A tryptophan, with its broad indole ring, marks one end of a helical site on RNA polymerase subunit sigma-24 from Xanthomonadaceae. Our sequence may be just one domain of that protein.

Target: MSIDEGELVASYRRVERPLYNALYRMLWDAQECQDMIHDAYLRLWDRRDRVDPERVDALAWTAALNLARNRLRWRKLRGWPAAPDSLEGVAGTEDPAAEAEQANLHAALRRLPGRMLQVVLMAEFSGMAAREIGEVLGIPEGTVASRRHQAVKRLKQWLGEH

Starting minibinder: MDEEDFRKLLFKLRLQFRKKGLEVKMLSYDDDGKVKIMIKFDGNSDDFEEIKEVIEDVIDEFKDDFDVKMRIKRSRGNRFIILEIDRKRRRRR

All structures and binding effects here come from computer prediction, not from laboratory experiments.

The binder meets the site mainly through its first helix. Substitutions are always in the binder, and each mutant is built on and compared with the template, the best design so far.

What happens with E4M and L15V? E4 forms a salt bridge with target R17, while L15 nestles against target E5, L8, L42 and W45.

Prediction: The mutant ranks far worse, with no reliable binding arrangement. Valine may be too short for that mostly hydrophobic patch, but the loss of E4's charge could also contribute.

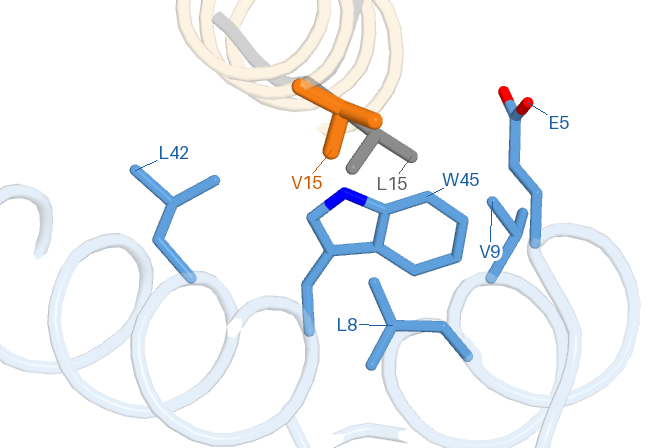
L15V beside target L8, L42 and W45, with the old side chain gray, the new one orange and target residues blue. Only one of the repeated predictions is pictured each time, with dashes for its possible hydrogen bonds; only those that persist from model to model count as bonds in the text.

What about K8H and L10I? K8 lies against target Y12, and L10 against target Q34 and H38.

Prediction: This pair ranks better and becomes the template. H8 touches both Y12 and R13, while I10 keeps H38. A ring may suit those flat side chains, though either substitution could be responsible.

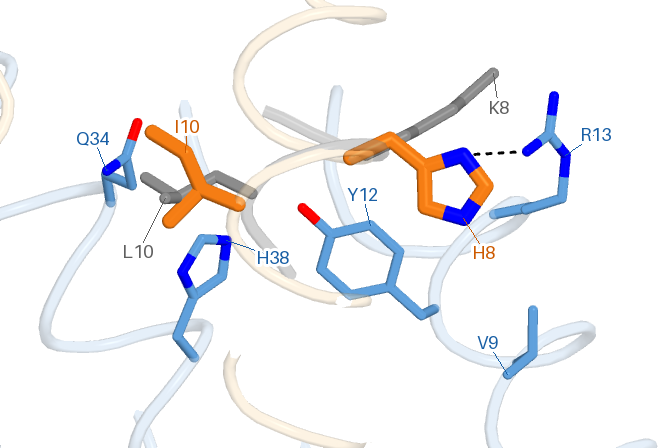
K8H and L10I with target Y12, R13, Q34 and H38.

How do F11L and K12T fare? F11 sits among target Y12, H38 and Y41, and K12 only grazes target E5 and V9.

Prediction: They underperform badly in silico. L11 loses Y41, T12 makes no lasting contact, and binder H8 leaves Y12. Leucine probably fills this aromatic cluster less well than phenylalanine.

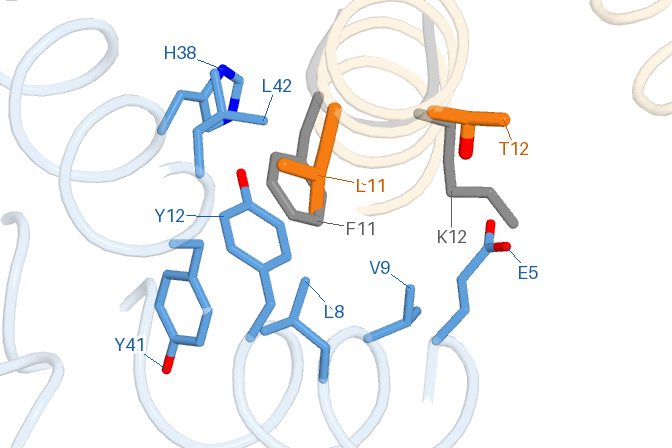
F11L and K12T with target V9, Y12, H38 and Y41.

Suppose we combine E4F, at the salt bridge to target R17, with F11T, in the aromatic cluster?

Prediction: The mutant ranks far worse, and its placement is uncertain. Small, polar threonine plausibly leaves a gap among the rings, although E4F shares the suspicion.

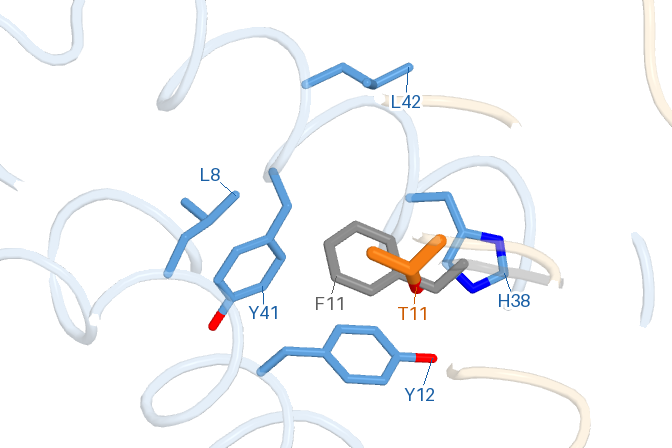
F11T with target Y12, H38 and Y41.

And if F11T comes with R7L? Besides F11's ring contacts, this involves R7, which pairs with target E16, rests on Y20 and Q34, and has a backbone hydrogen bond with H38.

Prediction: Predicted binding is far weaker, with no dependable pose. Losing a charge and a ring together leaves their shares unresolved.

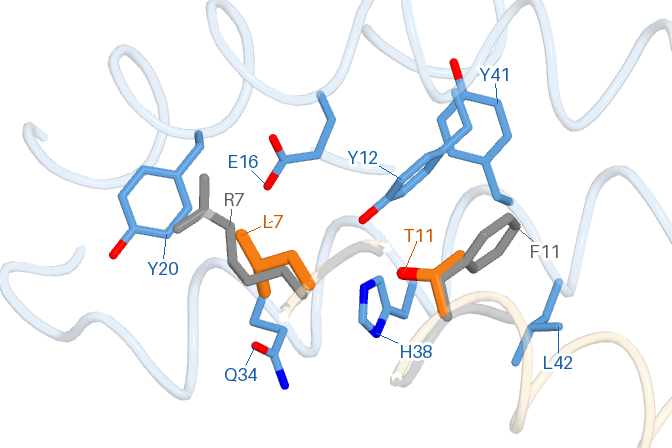
R7L and F11T with target E16, Y20, H38 and Y41.

What do H8Y and R79V do? H8 touches target Y12 and R13, while R79, on the fourth strand, has no stable contact.

Prediction: The mutant outperforms the template in silico and replaces it. Y8 adds target V9, and V79 stays out of the interface. The larger ring likely covers more surface, though R79V could act indirectly.

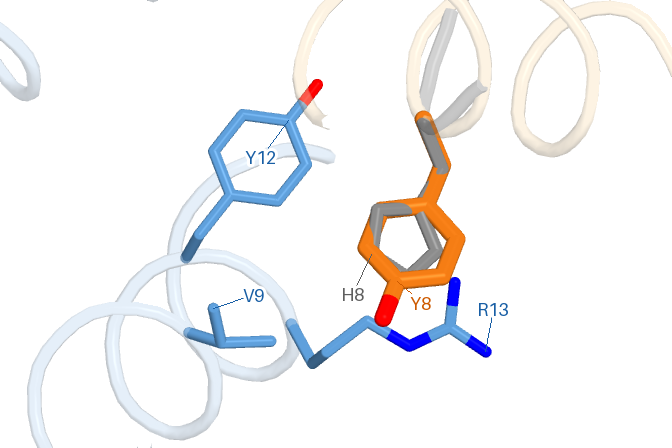
H8Y with target V9, Y12 and R13.

What follows from Y8F and R90A? Y8 spans target V9, Y12 and R13, whereas R90, in a loop, has no regular partner.

Prediction: The ranking is about level, so the template stays. F8 keeps the same contacts and A90 gains none, suggesting that the ring matters more than its hydroxyl.

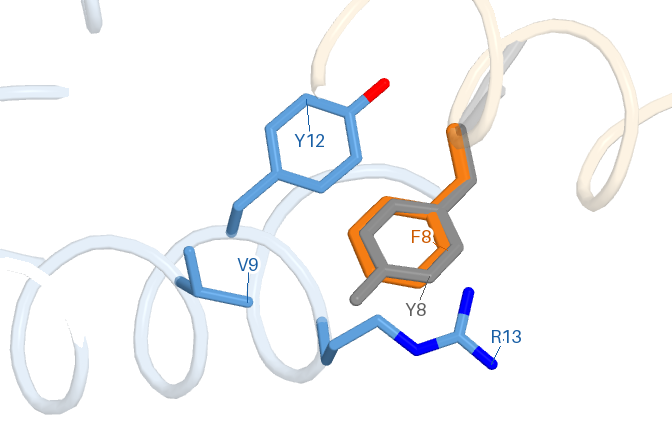
Y8F with target V9, Y12 and R13.

Where do R7Y and F11E lead? R7 holds the salt bridge to target E16, and F11 contacts target Y12, H38 and Y41.

Prediction: The design ranks far worse and cannot be placed with confidence. Burying a carboxylate among rings is probably costly, and tyrosine cannot replace arginine's charge.

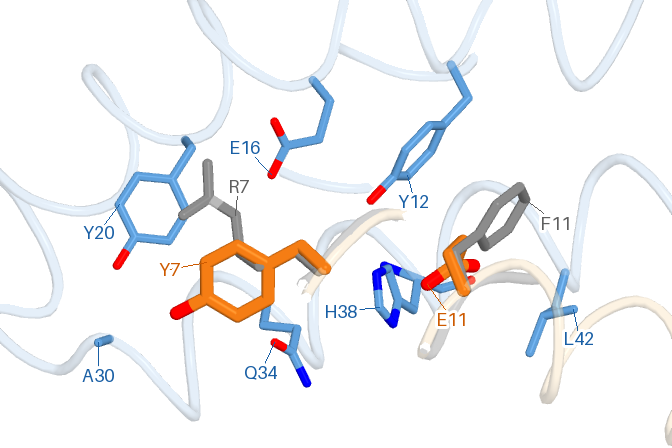
R7Y and F11E with target Y12, E16, Y20 and H38.

What if R7L accompanies Y8H? R7 reaches target E16, Y20, Q34 and H38, and Y8 covers target V9, Y12 and R13.

Prediction: Predicted binding is much weaker. L7 retains Q34 and makes a backbone hydrogen bond with Y12, but loses E16 and Y20. H8 holds only R13. Since an earlier template carried histidine here, R7L seems the likelier main cause.

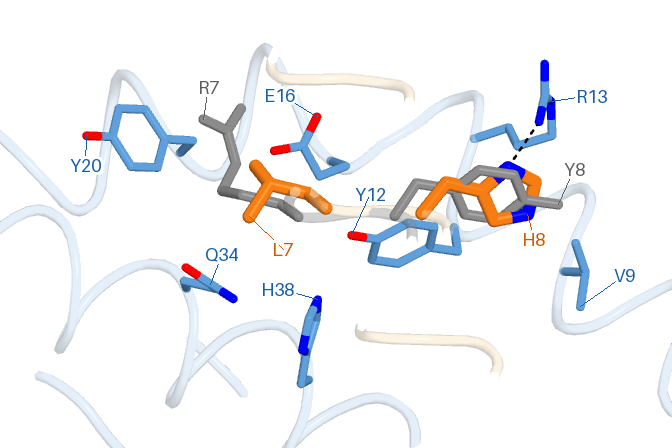
R7L and Y8H with target Y12, R13, E16 and Y20.

How about R7Q and I10V? R7 pairs with target E16, and in this template I10 touches target Q34 and H38.

Prediction: The pair ranks worse. Q7 preserves Q34 and the backbone bond with H38 but gives up E16 and Y20, while V10 keeps only H38. Polarity alone may not replace arginine's reach and charge.

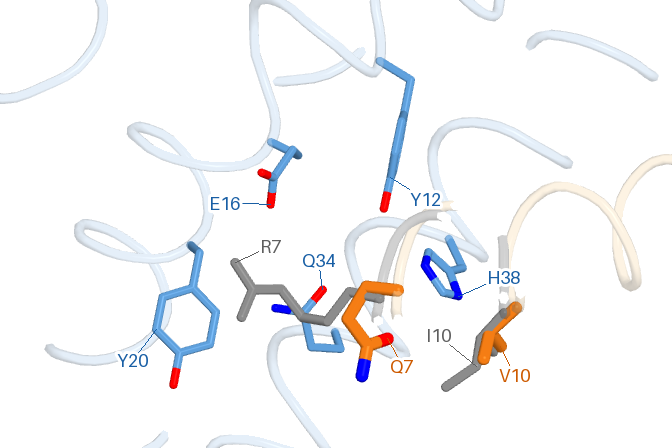
R7Q and I10V with target E16, Y20, Q34 and H38.

What comes of D2N and D30P? Neither D2, in the first helix, nor D30, on the first strand, steadily touches the target.

Prediction: The ranking barely moves, and the template stands. The pose shifts, yet neither new residue engages the target, which may explain the indifference.

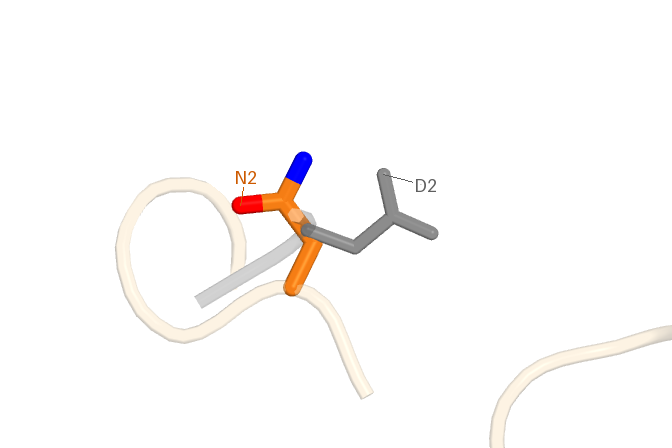
D2N, with the old binder overlaid on the new pose and no target residue near enough to draw.

What should we expect from E4Y with R90A? E4 pairs with target R17 but also lies near the like-charged E16, and R90 has no lasting contact.

Prediction: Predicted binding is essentially unchanged, and neither substitution is kept. Y4 lies against E16 and R17, and A90 remains uninvolved. Packing and relief of repulsion may offset the lost salt bridge. This points toward L15V and F11T as the main liabilities in the earlier E4 mutants.

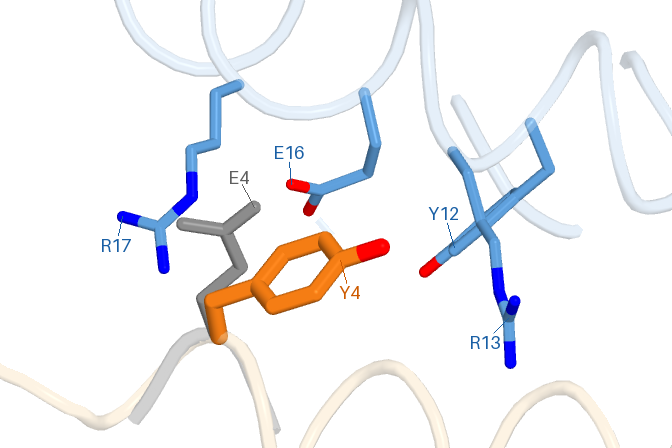
E4Y with target E16 and R17, the old binder overlaid on the new pose.

Now, what of R14Y and R18S? R14 rests on target H38, while R18 lies along target L42 and forms a salt bridge with D46.

Prediction: The mutant underperforms by a wide margin in silico. The pose shifts, Y14 keeps H38 and hydrogen-bonds to target D35, and S18 retains only L42. The new bond apparently cannot compensate for removing positive charges from an acidic stretch.

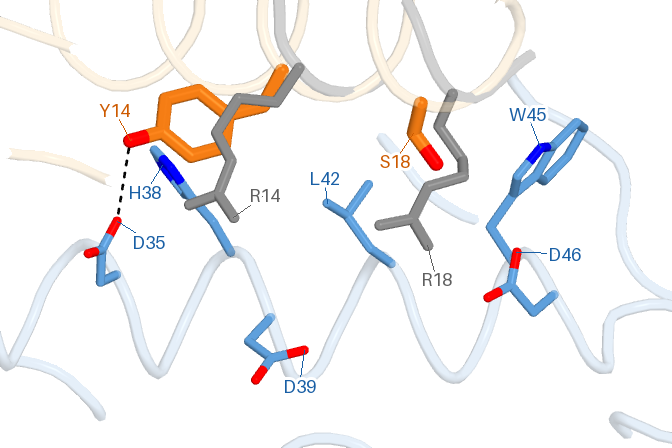
R14Y and R18S with target D35, H38, L42 and D46.

How does Y8I behave alongside I10V? Y8 covers target V9, Y12 and R13, and I10 meets target Q34 and H38.

Prediction: Together they rank far worse. I8 loses V9, V10 loses Q34, and binder E4 parts from R17. Hydrophobicity alone seems insufficient at position 8, though shortening position 10 may also hurt.

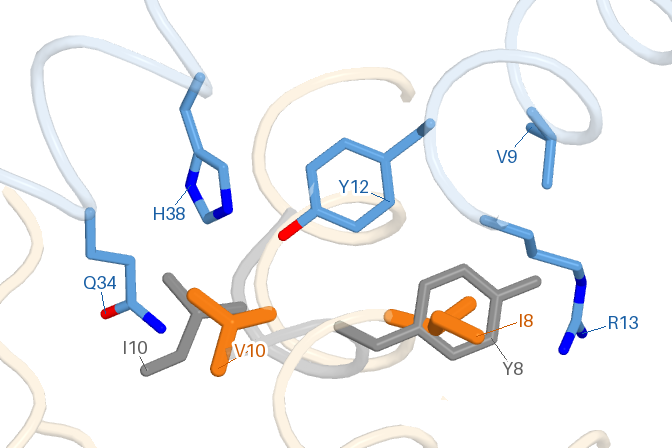
Y8I and I10V with target V9, Y12, R13, Q34 and H38.

What results from Y8E and R18I? Y8 lies over target V9, Y12 and R13, and R18 contacts target L42 and D46.

Prediction: Predicted binding is far weaker. E8 gains a salt bridge with R13 but loses V9, while I18 keeps L42 without D46. An exposed ion pair probably cannot repay both losses.

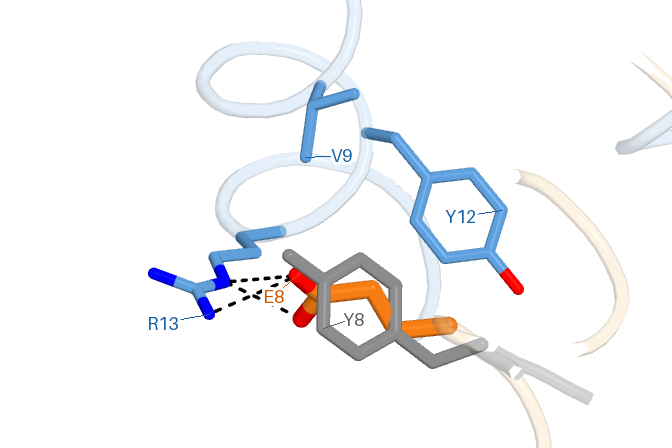
Y8E with target V9, Y12 and R13.

And R7Y with R18K? These arginines form salt bridges with target E16 and D46, respectively.

Prediction: This mutant ranks worse. Y7 holds Q34 and H38 but loses E16 and Y20. K18 preserves L42 and the D46 bridge and adds target W45, so position 7 is the more plausible source of the drop.

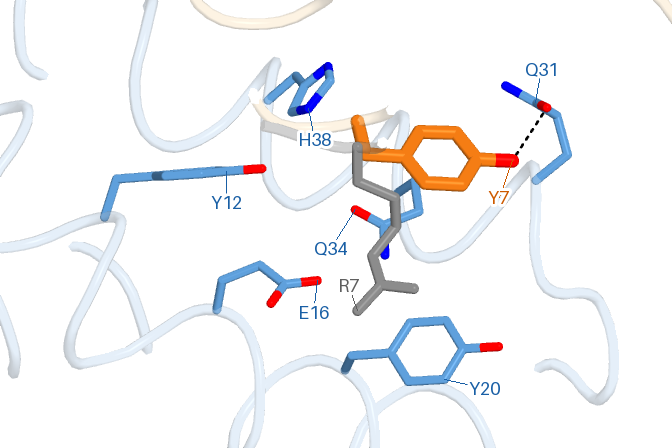
R7Y with target E16, Y20, Q34 and H38.

What about L15I and R18M? L15 touches target E5, L8, L42 and W45, next to R18's contacts with L42 and D46.

Prediction: They underperform heavily in silico. I15 loses E5, and M18 touches L42, W45 and D46 without a salt bridge. Much of the packing survives, so the missing charge or isoleucine's different branching may be responsible.

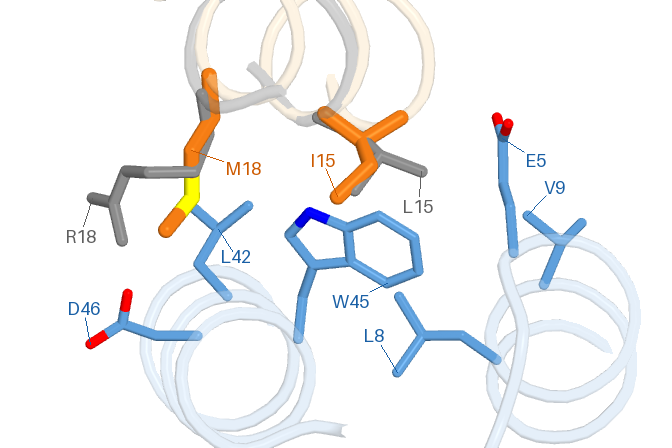
L15I and R18M with target E5, L8, L42, W45 and D46.

How do R14Q and K19L compare with the template? R14 leans on target H38, and K19 lies against target W45 while pairing with E5.

Prediction: The mutant ranks far worse. In a shifted pose, Q14 hydrogen-bonds to H38 and touches L42, while L19 keeps only W45. Removing positive charge near target acids is again a possible cause.

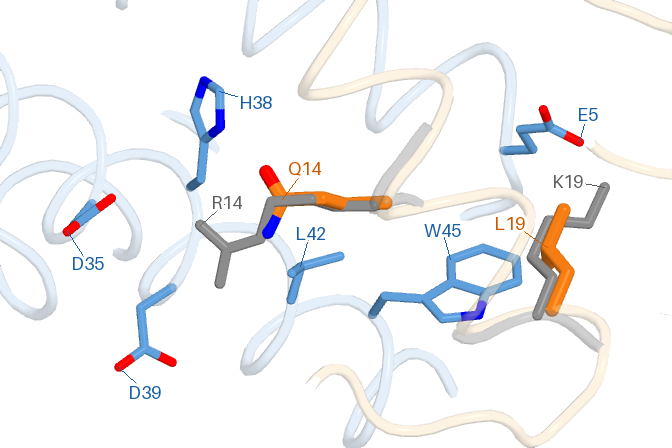
R14Q and K19L with target E5, H38, L42 and W45.

The best design overall carries K8Y, L10I and R79V relative to the start. It ranks far better than that design, and its interface is predicted with confidence.

Final binder: MDEEDFRYLIFKLRLQFRKKGLEVKMLSYDDDGKVKIMIKFDGNSDDFEEIKEVIEDVIDEFKDDFDVKMRIKRSRGNVFIILEIDRKRRRRR

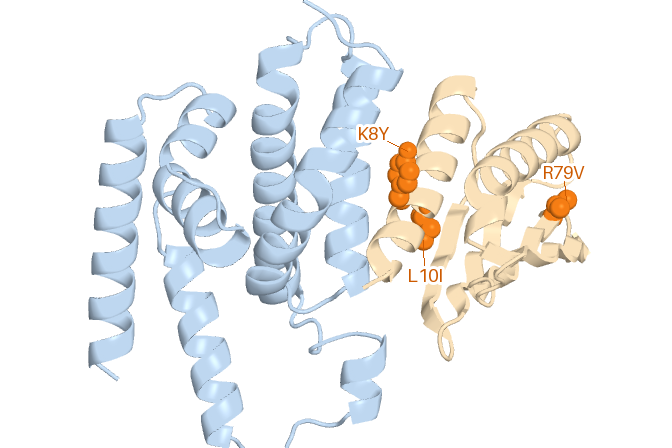
The final complex, with the target pale blue, the binder pale orange and side chains that differ from the start as orange spheres.

So what does this target want? The predictions favor a helix with a hydrophobic center and charged flanks. The center needs a large aromatic ring at binder position 8 over target V9, Y12 and R13, isoleucine at 10 beside H38, phenylalanine at 11 among Y12, H38 and Y41, and leucine at 15 against L8, L42 and W45.

Around it, they favor arginine at 7 for target E16 and Y20, arginine at 14 beside H38, and positive side chains at 18 and 19 for D46 and E5. Binder positions 2, 4, 30 and 90 appear more forgiving.

Because substitutions come in pairs, each individual preference is an inference. Still, the predictions argue against shrinking or charging the central residues, and against neutralizing the basic ones, even when a new hydrogen bond appears in exchange.